# Fitting a minibinder to a Quinella dual OB domain protein

This site asks a binder to cover exposed aromatic rings while also satisfying the charged side chains and polar loops around them. Burying a ring is generally favorable, but burying a polar group without a partner costs energy. The target is a dual OB-containing domain-containing protein from an unclassified Quinella, possibly just one domain of it, and the binder has 67 residues.

Target sequence: MKIFKLVILAVSAKHNNFCVAGVDIDSGKWIRPISERAEFEEAVPLEDLKYPDGSHVELLDVVEIKFSDQSADNPIQPENFFYNQKYFWQKVGRVTLQEVIDRRGYDLRDKIFYNNERSIFGADVEKVSTRESLLLLPVENLFIAVEQDKEHKKFFADFEYRGKKYFRFSVGDKAIGKKYETNGAGKYFLKESASVVFSLTNPFSANYQCYKMLAQIF

Starting binder: NDEEDDEEFLKLSLAQKRKLRKYLMKNHREEYEKAVDEKFSNDDFDEEEFEKAMKKFYRLYKKEVLQ

Predicted structure:
């Protein structure tokens, strides 16, 4: 059993559960803790995000987590590790995002997850020797596109990264949905500069595409 | 018939799924990407509804390319 202290950098909803990701405070490496219980489909149920004192995990908490020695063996998301559900997660501190950036830097890449599109075919990811599914990146001129689909609003992001424009990336950050829930369809300026956690989804079985998401906007 | 085509769709290899996607991106891009966007949400993606949409696209692909 291995113990890590993670700075929590993304908490996004997945059905009735959560996708949680953080970086180890010592190595700066990404870890996505996932439940060993198959019914949670590599997510974290709300009860596992509760500290012994009854409060819940928040962004930028430093959290001590005990992990199983088994890897998830996920070919798209190599950062996935099973946490040991016998133990509570323990809050051991907090840091600022700037402290994270000062210590480990951004995950600068020429391309956000292998190509310049909003998605990538899963078999193309499976063939890459060095895989990754989580990146902390600086973006500029971030806009949120709000769209209406019958009774549901959908949120997409347009932004610039290293001088290149990107359009219609999916947004997984729930604060964005809350912020724009009463807005009409349209494109809204959010921030001139932002730090964003990007994630790459597992492939959807019907088209075998992995989608790129803004999992957390700071 | 539609049931046979739907069963074939569920058994497509990854190579066949890549060919289908290339066909859709070339010949039906707007409609295909709209279907992706309609089934994809901030906190939920309805894979069953997207699968139904993809089955319809496969039937079109068979008529236009494989027949």
């Amino acid at each position: 059993m291995k113990i890590f202290k993670l700075v929590i950098l993304a908490v996004s909803a997945k059905h009735n559960n959560f996708c949680v990701a953080g970086v180890d405070i010592d190595s700066g490496k990404w870890i996505r803790p996932i439940s060993e219980r198959a019914e949670f489909e590599e997510a974290v149920p709300l009860e596992d995000l509760k500290y012994p004192d009854g409060s819940h995990v928040e962004l930028l908490d430093v959290v001590e987590i005990k992990f199983s020695d088994q890897s998830a063996d996920n070919p798209i998301q190599p950062e996935n590790f099973f946490y040991n559900q016998k133990y509570f997660w323990q809050k051991v501190g907090r840091v600022t995002l700037q402290e994270v950036i000062d210590r480990r830097g951004y995950d600068l890449r020429d391309k956000i997850f292998y190509n310049n599109e909003r998605s990538i075919f899963g078999a193309d990811v499976e063939k890459v020797s060095t895989r990754e599914s989580l990146l902390l990146l600086p973006v500029e001129n971030l806009f949120i596109a709000v769209e209406q689909d019958k009774e549901h609003k959908k949120f997409f992001a347009d932004f610039e990264y290293r001088g290149k424009k990107y359009f219609r990336f999916s947004v997984g950050d729930k604060a964005i949905g809350k912020k724009y829930e009463t807005n009409g369809a349209g494109k809204y300026f959010l921030k001139e500069s932002a730090s964003v956690v990007f994630s790459l989804t597992n492939p959807f079985s019907a088209n075998y595409q992995c989608y790129k998401m803004l999992a957390q906007i700071f | 018939n539609d049931e046979e085509d739907d069963e074939e769709f569920l058994k497509l290899s990854l190579a066949q799924k890549r060919k289908l996607r290339k066909y859709l991106m070339k010949n039906h891009r707007e409609e295909y990407e709209k279907a992706v966007d309609e089934k994809f949400s901030n906190d939920d993606f309805d894979e069953e509804e997207f699968e139904k949409a993809m089955k319809k696209f496969y039937r079109l692909y068979k008529k236009e390319v494989l027949q």

All structures and binding effects here are computational predictions, with no experimental measurements behind them. Each step mutates the reference, meaning the best design so far, and only an improvement replaces it. Mutations come in pairs, so individual credit is an inference. Mutated positions belong to the binder, and their contact partners to the target.

## The helices and the central loop

If glutamate 47 to methionine and glutamate 51 to tryptophan are introduced, predicted binding weakens sharply. Both helix 4 glutamates only graze the target's 204–206 loop. Met47 remains peripheral, while Trp51 settles against Ser205 and Ala206. The added contact does not explain the loss, though trading two charges for exposed hydrophobic groups may be costly.

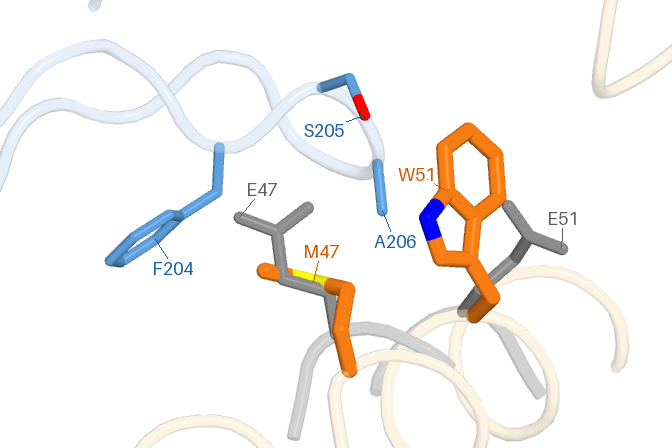
Glutamate 51 to tryptophan and glutamate 47 to methionine near Phe204, Ser205 and Ala206, with old side chains gray, new ones orange and target residues blue. The close-ups each come from a single predicted structure, whose polar contacts are dashed; some don't hold up in repeat predictions, and the text doesn't count them.

The next step is tyrosine 32 to glutamine with aspartate 44 to alanine, and predicted binding heads steeply downward. Tyr32, on helix 3, hydrogen-bonds to Asn207, which the shorter glutamine hardly reaches. In the central loop, between helices 3 and 4, alanine gives up Asp44's hydrogen bond to His15. Either loss could matter.

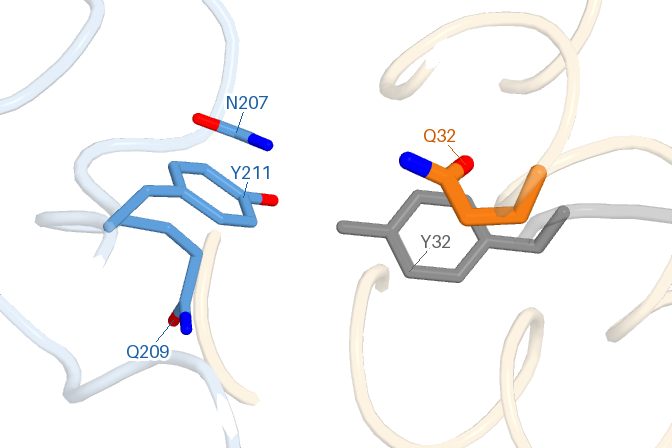
Tyrosine 32 to glutamine beside target Asn207, Gln209 and Tyr211.

If the binder undergoes arginine 18 to tyrosine and glutamate 38 to tyrosine, its complex is predicted to form far less readily. Arg18, on helix 2, rests on Phe121 and pairs with Asp124, though near the positive Lys127. Glu38, on helix 3, sits near the negative Asp149. The tyrosines remove both potential repulsions, yet no reliable pose emerges, so the cause is unclear.

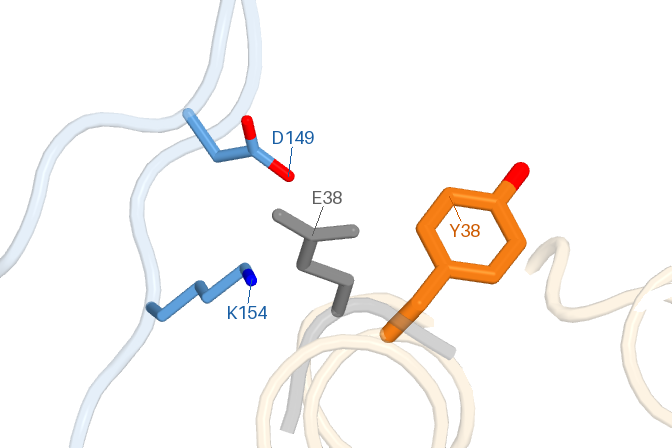
Glutamate 38 to tyrosine near target Asp149 and Lys154.

With aspartate 44 to methionine and phenylalanine 45 to histidine, modelled binding resembles that of the reference. Met44 lies against His15 in place of the hydrogen bond, and His45 lets go of Phe204. The Asp43 salt bridge to Lys174 also disappears. This end of the loop seems accommodating.

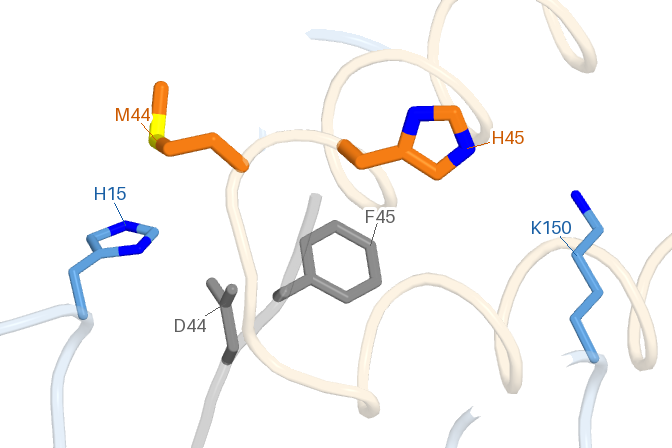
Aspartate 44 to methionine and phenylalanine 45 to histidine near target His15 and Lys150, with the old binder laid onto the new pose.

Carrying tyrosine 32 to phenylalanine and asparagine 42 to leucine, the binder is expected to bind much worse than the reference. No dependable pose is found. Phenylalanine lacks the hydroxyl that serves Asn207, and leucine replaces a polar loop residue lying against Phe155. Both keep roughly the old shape, which suggests that at least one of those polar groups matters.

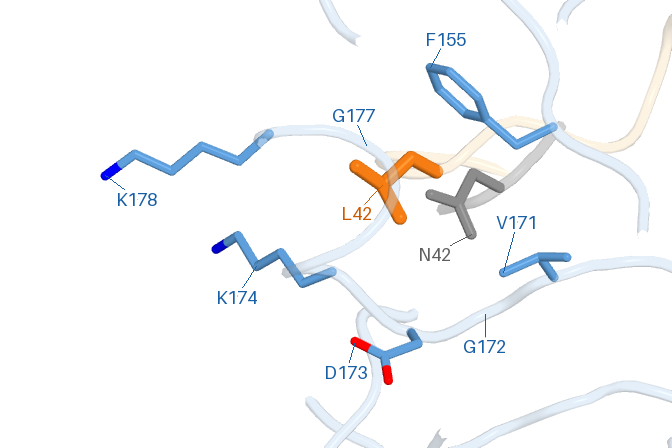
Asparagine 42 to leucine near target Phe155, Val171, Gly172 and Lys174.

Consider arginine 18 to tryptophan with glutamate 51 to tyrosine, which greatly worsens predicted binding. Trp18 keeps the Phe121 contact but cannot pair with Asp124. Tyr51 covers Ser205 and Ala206 and hydrogen-bonds to the serine, while Glu33 gains a salt bridge to Arg118. These gains leave the drop unexplained, but aromatics at 18 and at 51 have each now appeared twice in poor designs.

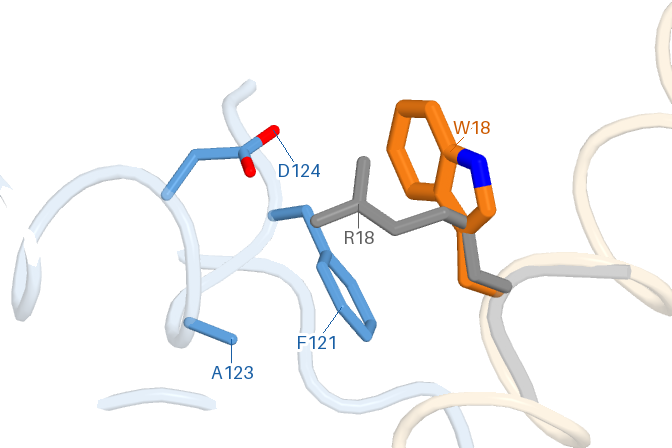
Arginine 18 to tryptophan beside target Phe121, Ala123 and Asp124.

## The central loop and the target's strands

If arginine 18 to asparagine and aspartate 43 to glycine go in, predicted binding improves. Asn18 still touches Phe121, without the Asp124 bridge or the nearby Lys127 repulsion. Gly43 trades the Lys174 salt bridge for a backbone hydrogen bond to Ser170. Its neighbors gain hydrogen bonds too: Asn42 to the backbone of Lys153 and Phe155, and Asp44 to that of His15. Glycine's flexibility plausibly lets the loop seat more closely. This design becomes the reference.

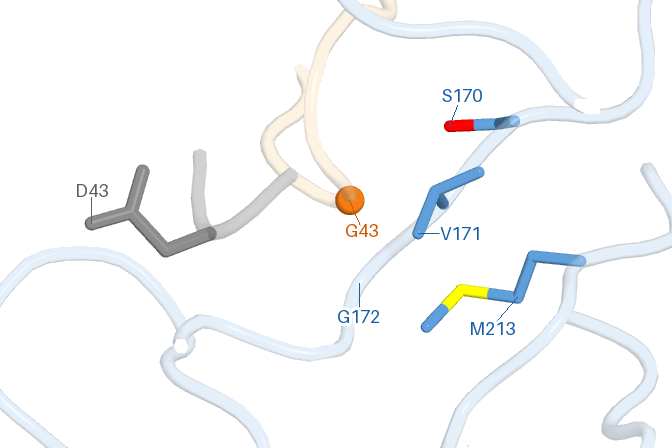
Aspartate 43 to glycine near target Ser170, Val171 and Gly172, with the old binder laid onto the new pose.

For aspartate 37 to tryptophan with phenylalanine 40 to tryptophan, the predicted direction is sharply downward. Asp37, on helix 3, bridges Arg118 and Arg168, while the loop's Phe40 nestles among Ser170, Thr201, Phe204, Tyr211 and Met213. The variant has no convincing pose. Probably the arginines miss their counter-charge, the pocket is overfilled, or both.

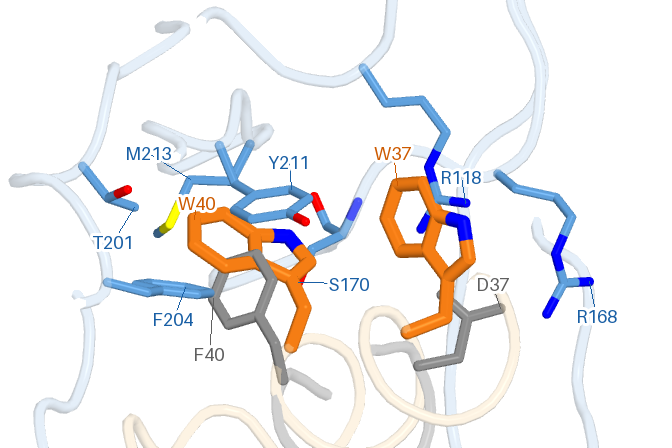
Phenylalanine 40 and aspartate 37 to tryptophan, laid onto the earlier pose near target Arg118, Arg168, Phe204 and Tyr211.

If the binder takes glutamate 38 to aspartate and glutamate 47 to arginine, its complex is expected to form about as readily. Asp38 swaps a backbone hydrogen bond to Lys154 for a salt bridge, still near Asp149. Arg47 loses the hydrogen bond Glu47 makes to Ser205 in this reference. The loop gains bonds to Lys174 but sheds others, so the changes may cancel.

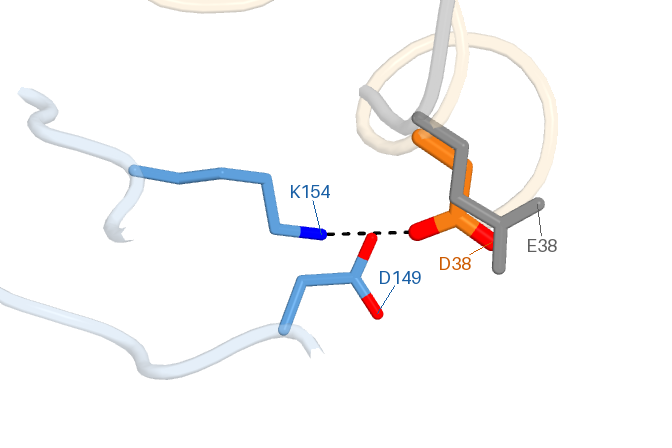
Glutamate 38 to aspartate near target Asp149 and Lys154.

Predicted binding with aspartate 37 to phenylalanine and aspartate 44 to arginine trails the reference by a wide margin. Again there is no trustworthy pose. Arg44 reverses the charge beside His15, and Phe37 offers the two arginines no acid. Since position 44 has already accepted methionine, I suspect 37 more, although arginine at 44 is never tested alone.

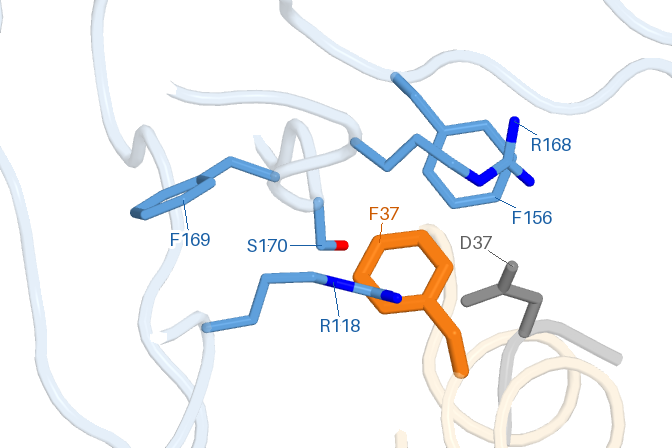
Aspartate 37 to phenylalanine, laid onto the earlier pose near target Arg118, Phe156 and Arg168.

With asparagine 18 to serine and asparagine 42 to alanine, the binder is predicted to bind worse. Ser18 retains the Phe121 contact. Ala42, however, loses the hydrogen bonds to the Lys153 and Phe155 backbone and merely brushes its surroundings. Gly43's bond to Ser170 goes too, suggesting that the Asn42 amide helps hold the loop in place.

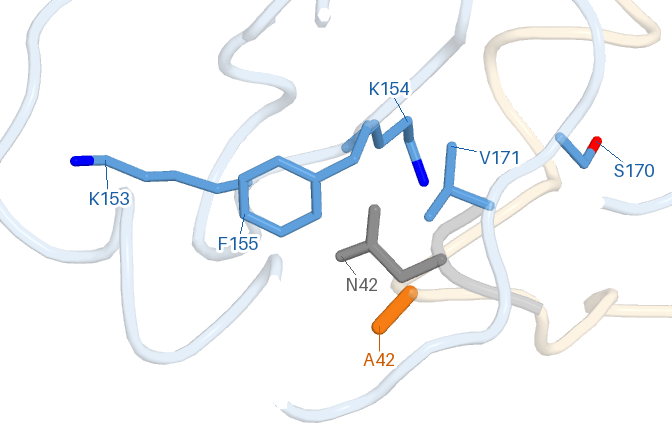
Asparagine 42 to alanine near target Lys153, Phe155 and Ser170.

## Around the target's 204–211 segment

Take leucine 14 to proline with arginine 21 to histidine, which strengthens modelled binding. Leu14 touches Tyr208, whereas Pro14 touches both Tyr208 and Phe121. Proline suits aromatic faces and is often comfortable near the start of a helix, as here in helix 2. His21 preserves arginine's packing and hydrogen bond with Gln209. Asn18 now also bonds to Gln209, and Lys17 reaches Ala206 and Asn207, so the compact pair may let the helix sit closer. Both mutations join the reference.

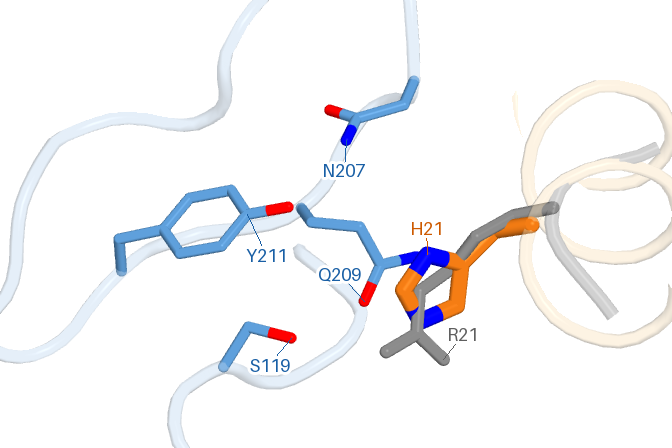
Arginine 21 to histidine near target Ser119, Asn207, Gln209 and Tyr211.

If phenylalanine 9 to tryptophan and tyrosine 32 to leucine are introduced, binding is expected to weaken. Trp9, on helix 1, meets Ala206 just as phenylalanine does. Leu32 loses Asn207, and the His21–Gln209 and Glu33–Arg118 links vanish too. Every replacement of Tyr32 has accompanied a decline, which points to its reach and hydroxyl.

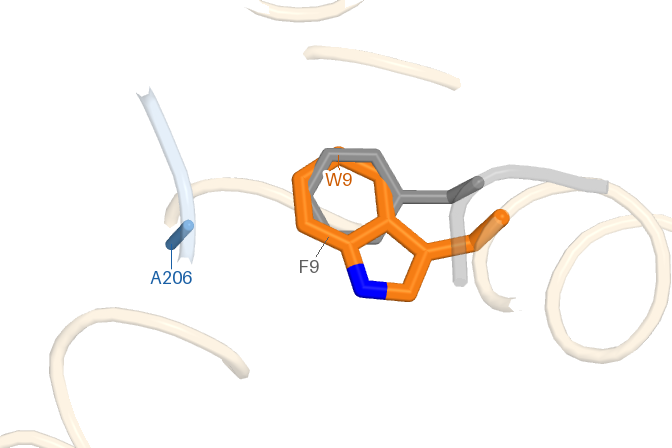
Phenylalanine 9 to tryptophan beside target Ala206.

Glutamate 33 to tyrosine with methionine 54 to asparagine sends predicted binding far downward. Tyr33, on helix 3, lies against Arg118 and hydrogen-bonds to Glu117, at the expense of the salt bridge. Asn54, on helix 4, still touches Ala206, but offers that methyl group a polar amide. Phe40 also slips off Met213. Poorer chemical matching may outweigh the retained contacts.

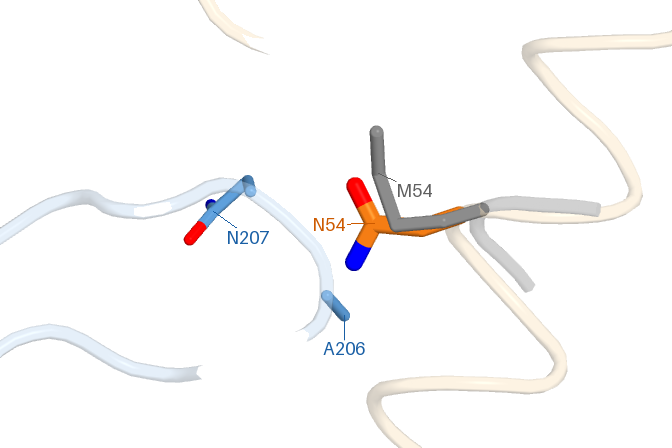
Methionine 54 to asparagine near target Ala206 and Asn207.

If the binder undergoes asparagine 18 to arginine and phenylalanine 40 to methionine, its complex is predicted to form less readily. Arg18 recovers Asp124, along with the Lys127 repulsion, but both 18 and His21 lose their hydrogen bonds to Gln209. Met40 keeps Phe204, Tyr211 and Met213 while losing Ser170 and Thr201, so a flexible chain apparently fills the pocket less well than the ring.

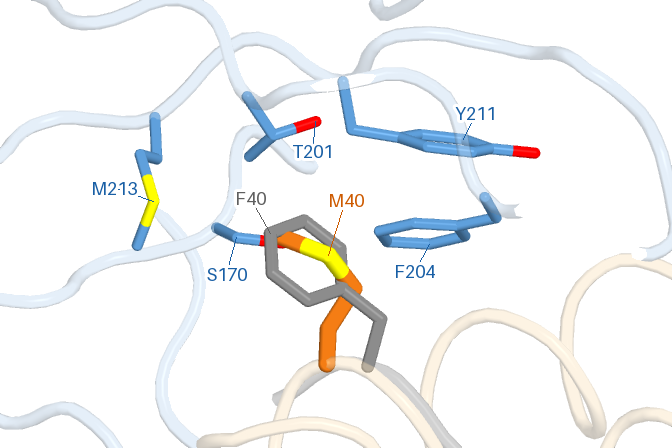
Phenylalanine 40 to methionine among target Ser170, Thr201, Phe204, Tyr211 and Met213.

With alanine 15 to leucine and phenylalanine 50 to glutamate, computed binding falls well short of the reference. Leu15 extends helix 2's contact with Phe121. Glu50, on helix 4, hydrogen-bonds to Asn207, but puts a charge where a ring covered Phe204 and Ala206. Val36 also leaves Tyr211. The cost of stripping water from that carboxylate is a likely explanation.

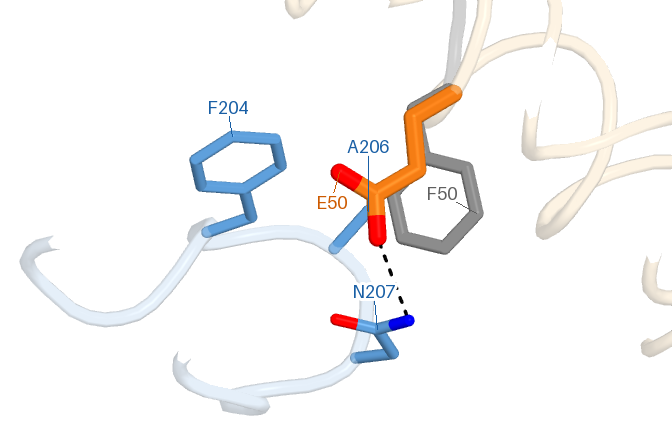
Phenylalanine 50 to glutamate near target Phe204, Ala206 and Asn207.

Carrying aspartate 44 to serine and phenylalanine 45 to histidine, the binder is predicted to bind like the reference. Both positions give up hydrogen bonds to His15, while His45 stays against Phe204. As with the earlier methionine and histidine pair, these contacts look dispensable, and the reference stands.

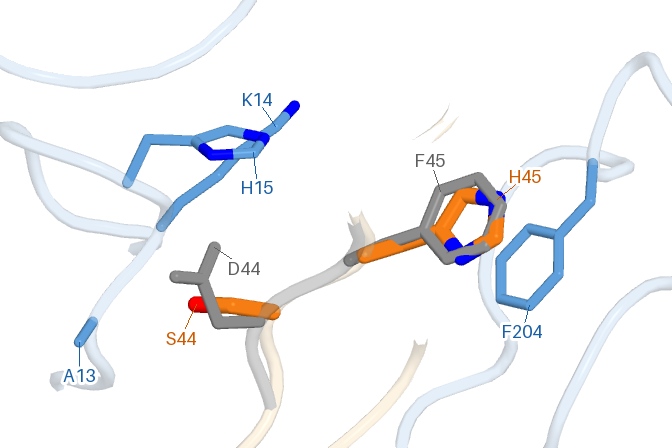
Phenylalanine 45 to histidine and aspartate 44 to serine near target Ala13, Lys14, His15 and Phe204.

## The whole interface

The best design carries leucine 14 to proline, arginine 18 to asparagine, arginine 21 to histidine and aspartate 43 to glycine. Its predicted binding is far better than the start's, with a confidently modelled interface.

Final binder: NDEEDDEEFLKLSPAQKNKLHKYLMKNHREEYEKAVDEKFSNGDFDEEEFEKAMKKFYRLYKKEVLQ

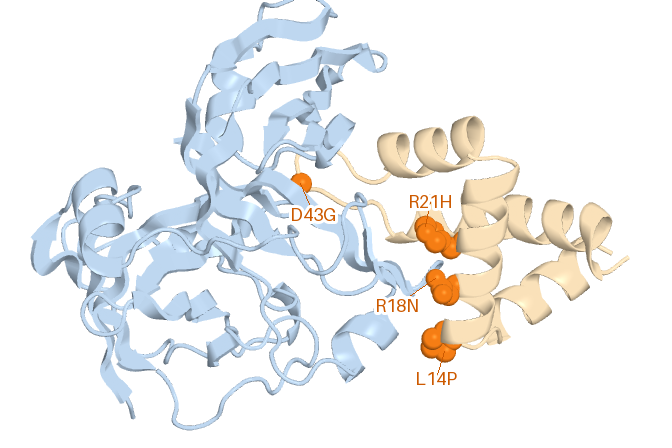
The final complex, target pale blue and binder pale orange, with side chains that differ from the start as orange spheres.

The predictions favor phenylalanine at binder position 40, in the pocket lined by target Phe204, Tyr211 and Met213, and nonpolar Phe50 and Met54 over target Ala206. Around these, they favor acids at 37 and 33 facing the target's arginines, and Tyr32 reaching its Asn207.

In the binder's loop, the preferred pair is Asn42 and Gly43, which hydrogen-bond to the target's strands. On helix 2 it is Pro14 against the target's aromatics, with Asn18 and His21 bonding to Gln209. Binder positions 44 and 45 look more forgiving, and 38 and 47 accept at least some charged substitutions.

The modelled results argue against aromatics at 18, 37 or 51, resizing the side chain at 40, and polar replacements at 50 or 54. Extra contact from a bigger side chain is not enough here, and the favored mutations all make the side chain smaller.